Designing a minibinder for a TetR family transcriptional regulator

The target is a TetR family transcriptional regulator from Actinomycetes.

Target sequence: MPRIDAPTIAEHRAHRRRVLLDAARALLVENPHEAPSLTAVAARAGLPRSSVYEYFPSAKDMLLELVQEVLPNWSRRVNAAMDAAGTPGEKVLAYATANLRLVAEGEHALATALIQSVPGDQVDASTQLMHDQMSQPLCAAVEQLGVPDPATTARLISSVVYTASRMIEDGAETSAVDARVRELLAPFLLGHV

Starting minibinder, 63 residues: KKKVKRPFVFFYLMNKSIDLEFSGDLSDEERRRAYRRAFRRARRMLREASEAERRRRRRRRRR

Predicted structure:
């Protein structure tokens, strides 16, 4: 059956919900120190304020949905990059590159704004989500390397990724920073099968 | 003039997660509690940085 020009009610609602969430993301990126109101989101989306309540009962509900979108996406992209790699050392390099790319795309800034904006009564739920979605792919790969001290090794690798990520947020060119990270880490990581 | 850098809390939390994964003497509940404390600390760091940045903007405008 060919596609028909008139979307279903469900398809129309899904599109409007997406437009509102995209507006909320944009407002958070533009002003990461303040959570957007539903009024501001509606205005950005070009929709009446009254129609926004059909999708989100409160700004809290909208922000929690962004948390549930952003954090699983980060984890999914890092895990996908690591799963595509073969050896444990290659998995650690994939971990580093994936994190730097997400930082370059603004996903770290968005996640930071969301952490700041979560309502106090939802902090424990957001903590659990982040713990569940961000639990330890690096640690597992480093243990598989068979190094004498996987804890210290993981900490040092994470510190390199941290410093590289700050350089990218400060304006350094992503591919150049990633190349330096690879130069520092690959001899060690790829020497361990 | 020194710039006030925004805390890099996402990686602070990732590093805390690494530390807790390798803490063999903690129960799962103790790890979750420690991570919750780190998460709340990250939020405090962000609030303090936002307030400091707002104060810097007001002082520059009043100059």
């Amino acid at each position: 059956m060919p596609r028909i020009d008139a979307p279903t009610i469900a398809e129309h609602r899904a599109h409007r919900r997406r437009v509102l969430l995209d507006a909320a993301r944009a407002l958070l990126v533009e002003n990461p120190h303040e959570a957007p109101s539903l009024t501001a989101v509606a205005a950005r989306a070009g929709l009446p304020r009254s129609s926004v309540y059909e999708y989100f009962p409160s700004a809290k509900d909208m922000l929690l949905e962004l948390v549930q979108e952003v954090l699983p996406n980060w984890s999914r992209r890092v895990n996908a990059a690591m799963d595509a790699a073969g050896t444990p050392g290659e998995k650690v390099l994939a971990y580093a590159t994936a994190n730097l790319r997400l930082v370059a795309e603004g996903e770290h800034a968005l996640a930071t704004a969301l952490i700041q904006s979560v309502p106090g009564d939802q902090v424990d739920a957001s903590t659990q989500l982040m713990h569940d979605q961000m639990s330890q792919p690096l640690c597992a790969a480093v243990e598989q390397l068979g190094v004498p001290d996987p804890a210290t090794t993981a900490r040092l690798i994470s510190s390199v990724v941290y410093t590289a990520s700050r350089m990218i947020e400060d304006g350094a060119e992503t591919s150049a920073v990633d190349a330096r990270v690879r130069e520092l880490l690959a001899p060690f990581l790829l020497g361990h099968v | 003039k020194k710039k006030v850098k925004r805390p890099f809390v996402f990686f602070y939390l990732m590093n805390k997660s690494i530390d807790l994964e390798f803490s063999g003497d903690l129960s799962d509940e103790e790890r979750r509690r420690a991570y919750r404390r780190a998460f709340r600390r990250a939020r405090r760091m962000l609030r303090e940085a936002s307030e400091a940045e707002r104060r810097r903007r007001r002082r520059r405008r009043r100059r």

The binder meets a largely helical site with a loop and two helices. Its loop lies against target H33, H108 and R166. Its first helix runs from target W74 toward C139, and its second covers target T112 to H131.

Nothing here has been assayed: all structures and effects on binding are model predictions. Each candidate mutates the working design, the best binder so far, which at first is the starting sequence.

1. What do F22D and L46F do? Binder F22, in the first helix, touches target C139, E143, P150 and A151; L46, in the second, touches target T112, I115 and Q116. Prediction: binding is weaker. D22 keeps only target A151, and F46 trades target I115 for A113. An acid near target E143 or the bulkier ring could be responsible.

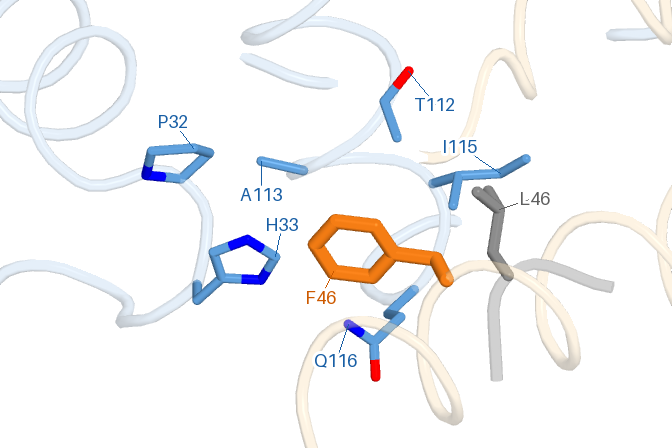
L46F near target T112, A113 and Q116, with the old side chain gray, the new one orange and target residues blue. In every panel, a dashed line is a polar contact in that particular model; the text goes by what most predictions agree on, which may be fewer bonds.

2. Binder R6, in the loop, rests on target H33, and L13, in the first helix, on target M130. What follows from R6L and L13R? Prediction: binding is much weaker, and the binder cannot be placed reliably. Charge beside a nonpolar methionine may be costly, though the two mutations are not separated.

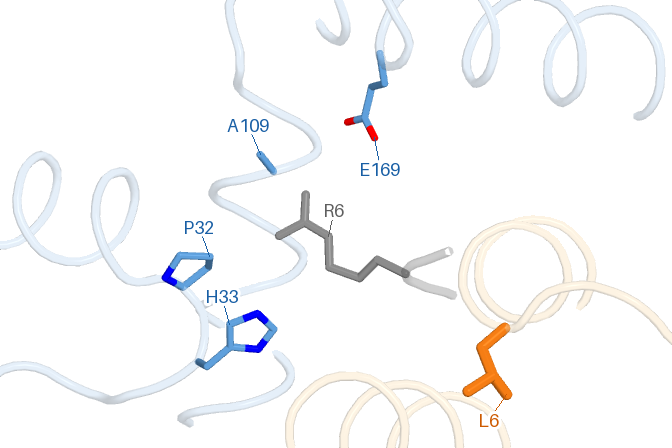
R6L overlaid on the earlier pose, near target P32 and H33.

3. How do L13M and F22K fare, where the leucine meets target M130 and the phenylalanine lies against target C139 and its neighbors? Prediction: the pair is expected to hurt greatly. No dependable complex emerges, so there are no new contacts to explain why.

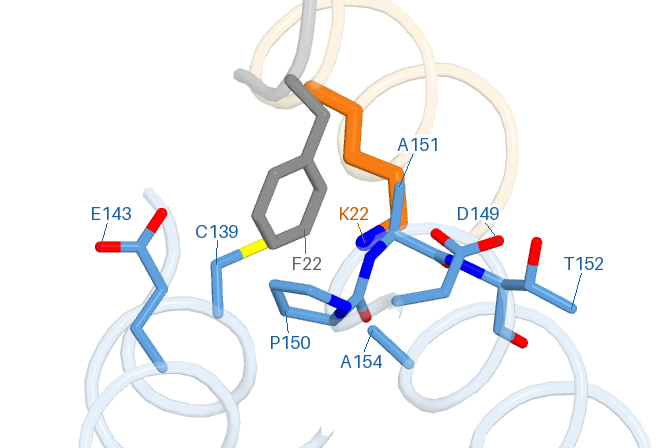
F22K overlaid on the earlier pose, near target C139, E143 and A151.

4. What about R6V with F10E? Binder R6 touches target H33, while F10, in the first helix, sits among target W74, H108, A111, M130 and M134. Prediction: binding is far weaker, with the binder's position uncertain. A likely contributor is the cost of stripping water from a carboxylate in that largely nonpolar pocket.

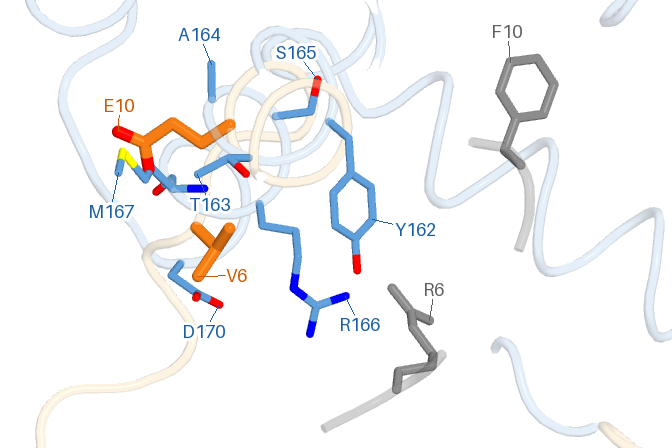
F10E and R6V overlaid on the earlier pose, with target Y162, R166 and D170.

5. Binder F8, in the loop, lies against target H108, Y162, S165, R166 and E169, and F22 against the patch around target C139. What do F8M and F22N bring? Prediction: binding is stronger, and this becomes the working design. M8 keeps the same partners, N22 touches only target A151, and binder V9 gains target T112 and I115, while binder S50 loses its hydrogen bonds. Flexible methionine may let the loop settle better, but neither mutation can be credited alone.

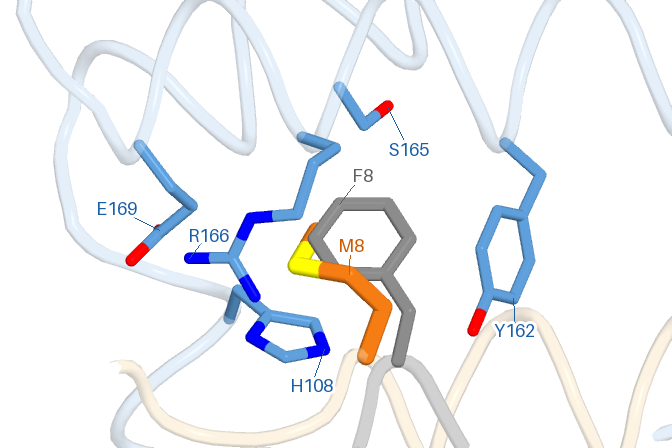
F8M among target H108, Y162, S165, R166 and E169.

6. What if M8F restores the ring beside target H108 and Y162, together with N15D? Binder N15, in the first helix, touches target R155 and hydrogen-bonds to S158. Prediction: binding is much weaker. F8 keeps the methionine's partners and D15 still bonds to target S158, though it no longer touches R155. These modest shifts do not explain so large a drop.

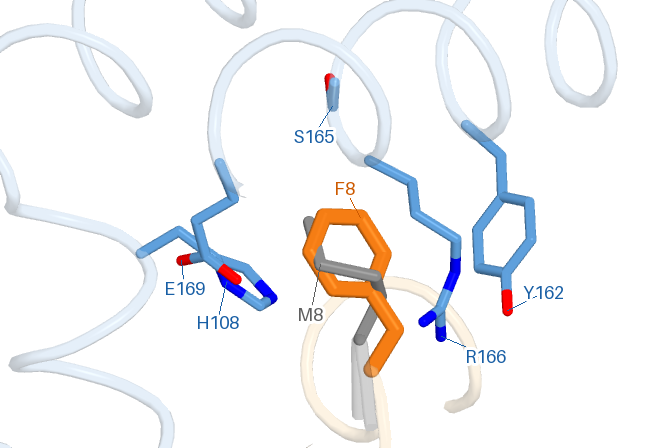
M8F among target H108, Y162 and R166.

7. How do M8L and N15Q compare, replacing the methionine beside target Y162 and the asparagine bonded to target S158? Prediction: they are expected to hurt. L8 has the same neighbors, while Q15 bonds to target S159 instead. Leucine's branching or glutamine's extra length may fit less well.

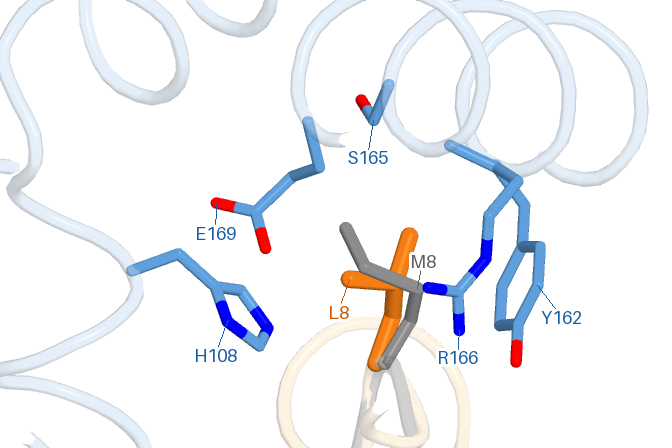
M8L among target H108, Y162 and R166.

8. Binder V9, in the first helix, touches target T112 and I115; R43, in the second, hydrogen-bonds to the backbone of target I115 and V118. What comes of V9Y and R43L? Prediction: binding is far weaker, and no clear arrangement is found. Leucine's side chain cannot donate those hydrogen bonds, and tyrosine may crowd the valine's space.

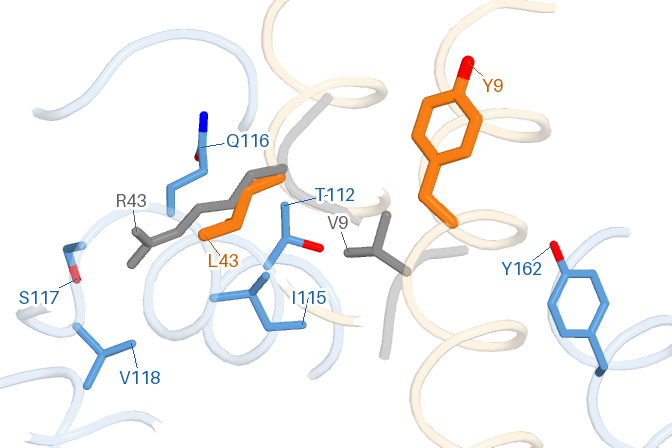
R43L and V9Y overlaid on the earlier pose, with target T112, I115 and V118.

9. What do F11Q and L13Q do to the first helix? Binder F11 nestles among target W74, N99, V103, H108, V161, Y162 and S165, and L13 touches target I115 and M130. Prediction: the pair is expected to hurt badly, leaving the binding mode unresolved. Polar amides probably substitute poorly for nonpolar side chains here.

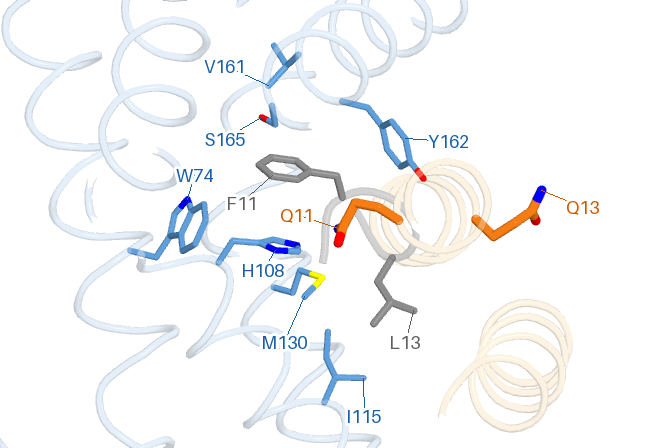
F11Q and L13Q overlaid on the earlier pose, with target W74, M130 and Y162.

10. And P7A with F11E? Binder P7, in the loop, only grazes target H108 and R166, whereas F11 fills the pocket by target W74 and Y162. Prediction: binding is much weaker, without a trustworthy placement. Burying an acid is the likelier cause, although removing proline may also loosen the loop.

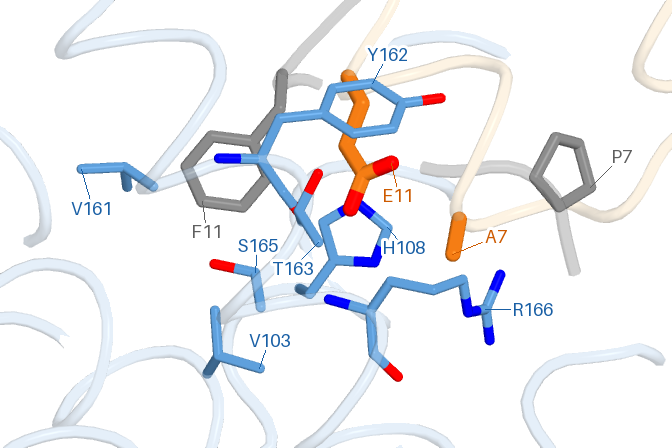
F11E and P7A overlaid on the earlier pose, with target V103, H108 and Y162.

11. Binder E21, in the first helix, hydrogen-bonds to target H131 and touches C139; F39, in the second, lies on target I115, V118, V123 and T127. How do E21T and F39W fare? Prediction: they are expected to help, and both join the working design. T21 bonds to target S135 and touches Q136 and C139, while W39 trades target V118 for D124. Binder F10, L13 and M14 gain contacts with target H131, suggesting that the smaller threonine and broader ring together reseat the helices around it.

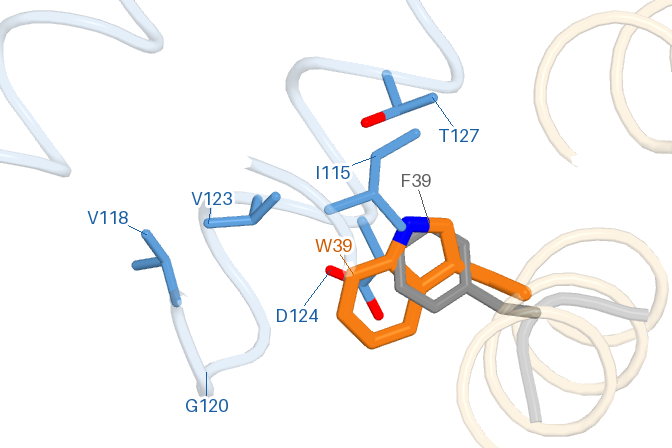
F39W beside target I115, V123, D124 and T127.

12. What happens with F11H and L13I? Binder F11 still sits by target W74, V103 and Y162, and L13 now touches target H131. Prediction: binding is far weaker, and the binder finds no definite seat. Histidine may be too small and polar for the pocket despite being aromatic; isoleucine, less suited to helices, could contribute.

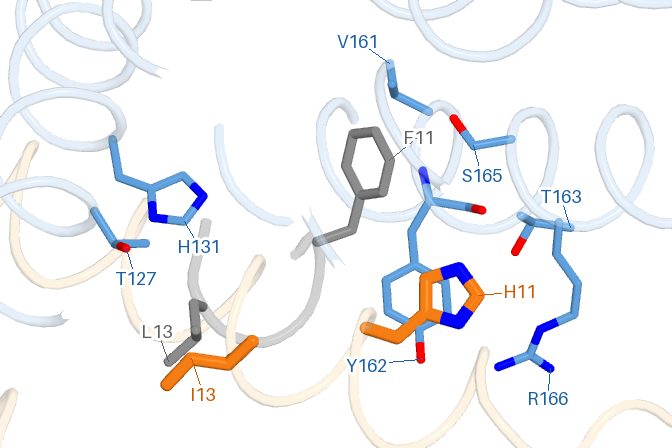
F11H and L13I overlaid on the earlier pose, with target H131, Y162 and S165.

13. Binder M14, in the first helix, touches target Y95, H131, M134 and S135, and N15 meets target R155 and S158. What is the effect of M14Q and N15E? Prediction: binding is about the same, so the working design stays. Q14 keeps target H131 and M134, and E15 forms a salt bridge with target R155. The new charge pairing may offset the lost packing.

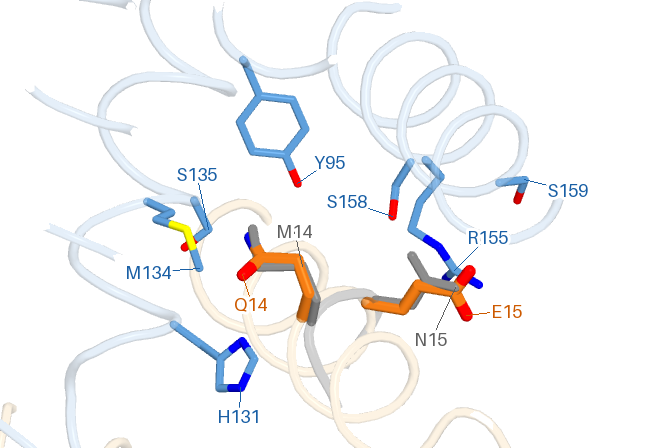
M14Q and N15E with target H131, M134 and R155.

14. What if N15E, beside target R155 and S158, comes with W39V? Binder W39 covers target I115, V123, D124 and T127. Prediction: binding is essentially unchanged, and neither mutation is kept. E15 pairs with target R155 and bonds to S159, while V39 reaches only target D124, which gains a salt bridge from binder R43. These polar gains may compensate for the missing ring.

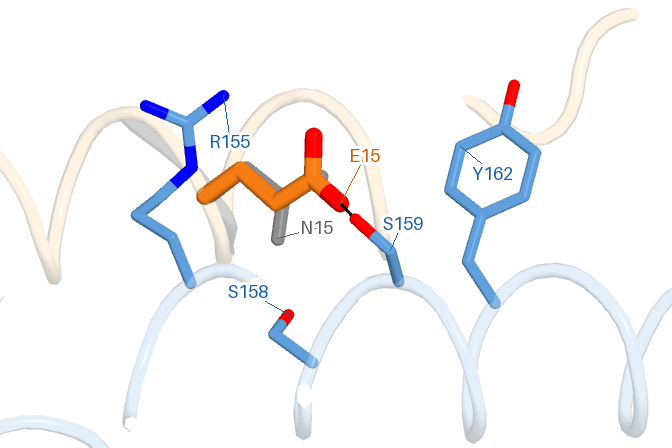
N15E beside target R155, S158 and S159.

15. How about M14N and R43K? Binder M14 lies against target Y95 and M134, among others, and R43 bonds to the backbone of target I115 and V118. Prediction: the pair is expected to hurt severely, with no reliable bound structure. Asparagine may be too short to fill the methionine's space, and lysine keeps arginine's charge without its branched array of hydrogen-bond donors.

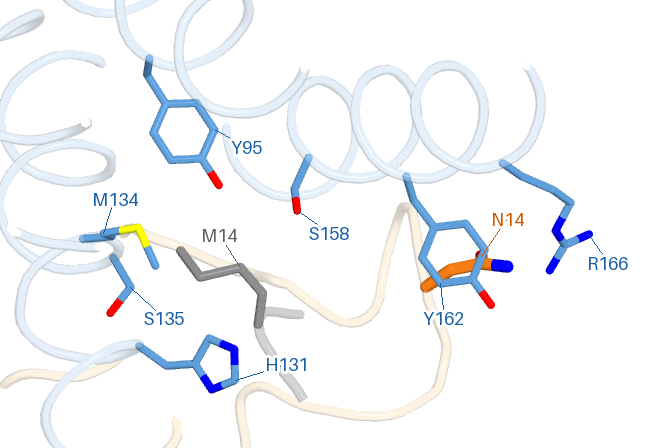
M14N overlaid on the earlier pose, near target Y95, H131 and M134.

16. Binder F10 contacts target W74, H108, A111, M130 and H131, with M14 nearby against target Y95 and M134. What do F10M and M14E yield? Prediction: binding is much weaker, and the complex is poorly defined. Losing the flat ring, introducing charge among nonpolar residues, or both could account for this.

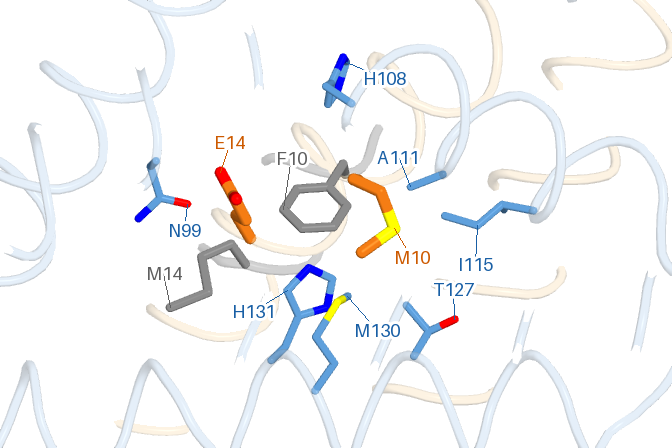
F10M and M14E overlaid on the earlier pose, with target H108, M130 and H131.

17. What do N15S and R43K do, where the asparagine bonds to target S158 and the arginine to the backbone of target I115 and V118? Prediction: binding is far weaker, and the binder's placement is in doubt. Sharing R43K with candidate 15 casts suspicion on the lysine, though it is never tried alone.

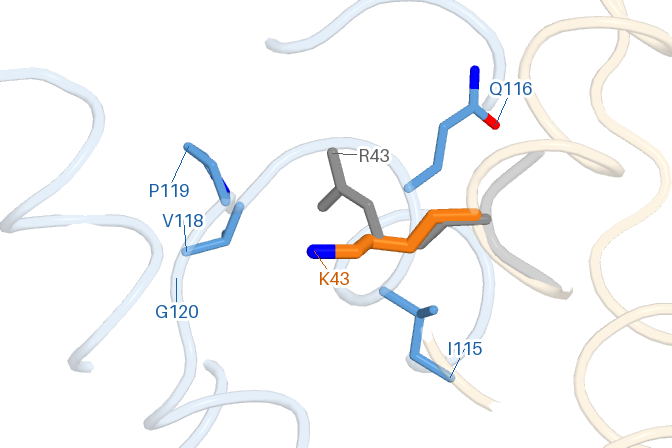
R43K overlaid on the earlier pose, near target I115 and V118.

The best design overall is candidate 11, carrying F8M, E21T, F22N and F39W. Its predicted binding is much stronger than the starting design's, and its interface is modelled with confidence.

Final sequence: KKKVKRPMVFFYLMNKSIDLTNSGDLSDEERRRAYRRAWRRARRMLREASEAERRRRRRRRRR

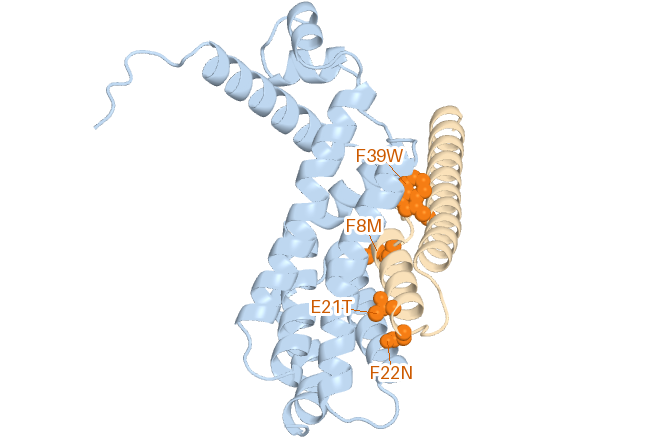
The final complex, with the target pale blue, the binder pale orange and side chains that differ from the start as orange spheres.

What does this target want from a binder? Mutations come in pairs here, so preferences at single positions are inferences. The predictions favor a nonpolar core, with binder F10 and F11 against target W74 and H108, flexible M8 beside target Y162, and L13 and M14 by target H131. On the second helix they favor arginine at binder position 43, bonding to the target backbone, and tryptophan at 39, although valine there is tolerated alongside N15E.

Toward the end of the first helix, the predictions favor small, neutral polar residues, binder T21 and N22. Binder position 15 accepts asparagine for target S158 or glutamate for target R155, and glutamine at 14 is tolerated alongside that glutamate. The predictions argue against polar replacements for binder F11, giving up F10, L13 or R43, and placing charge at positions 10, 13, 14 or 22.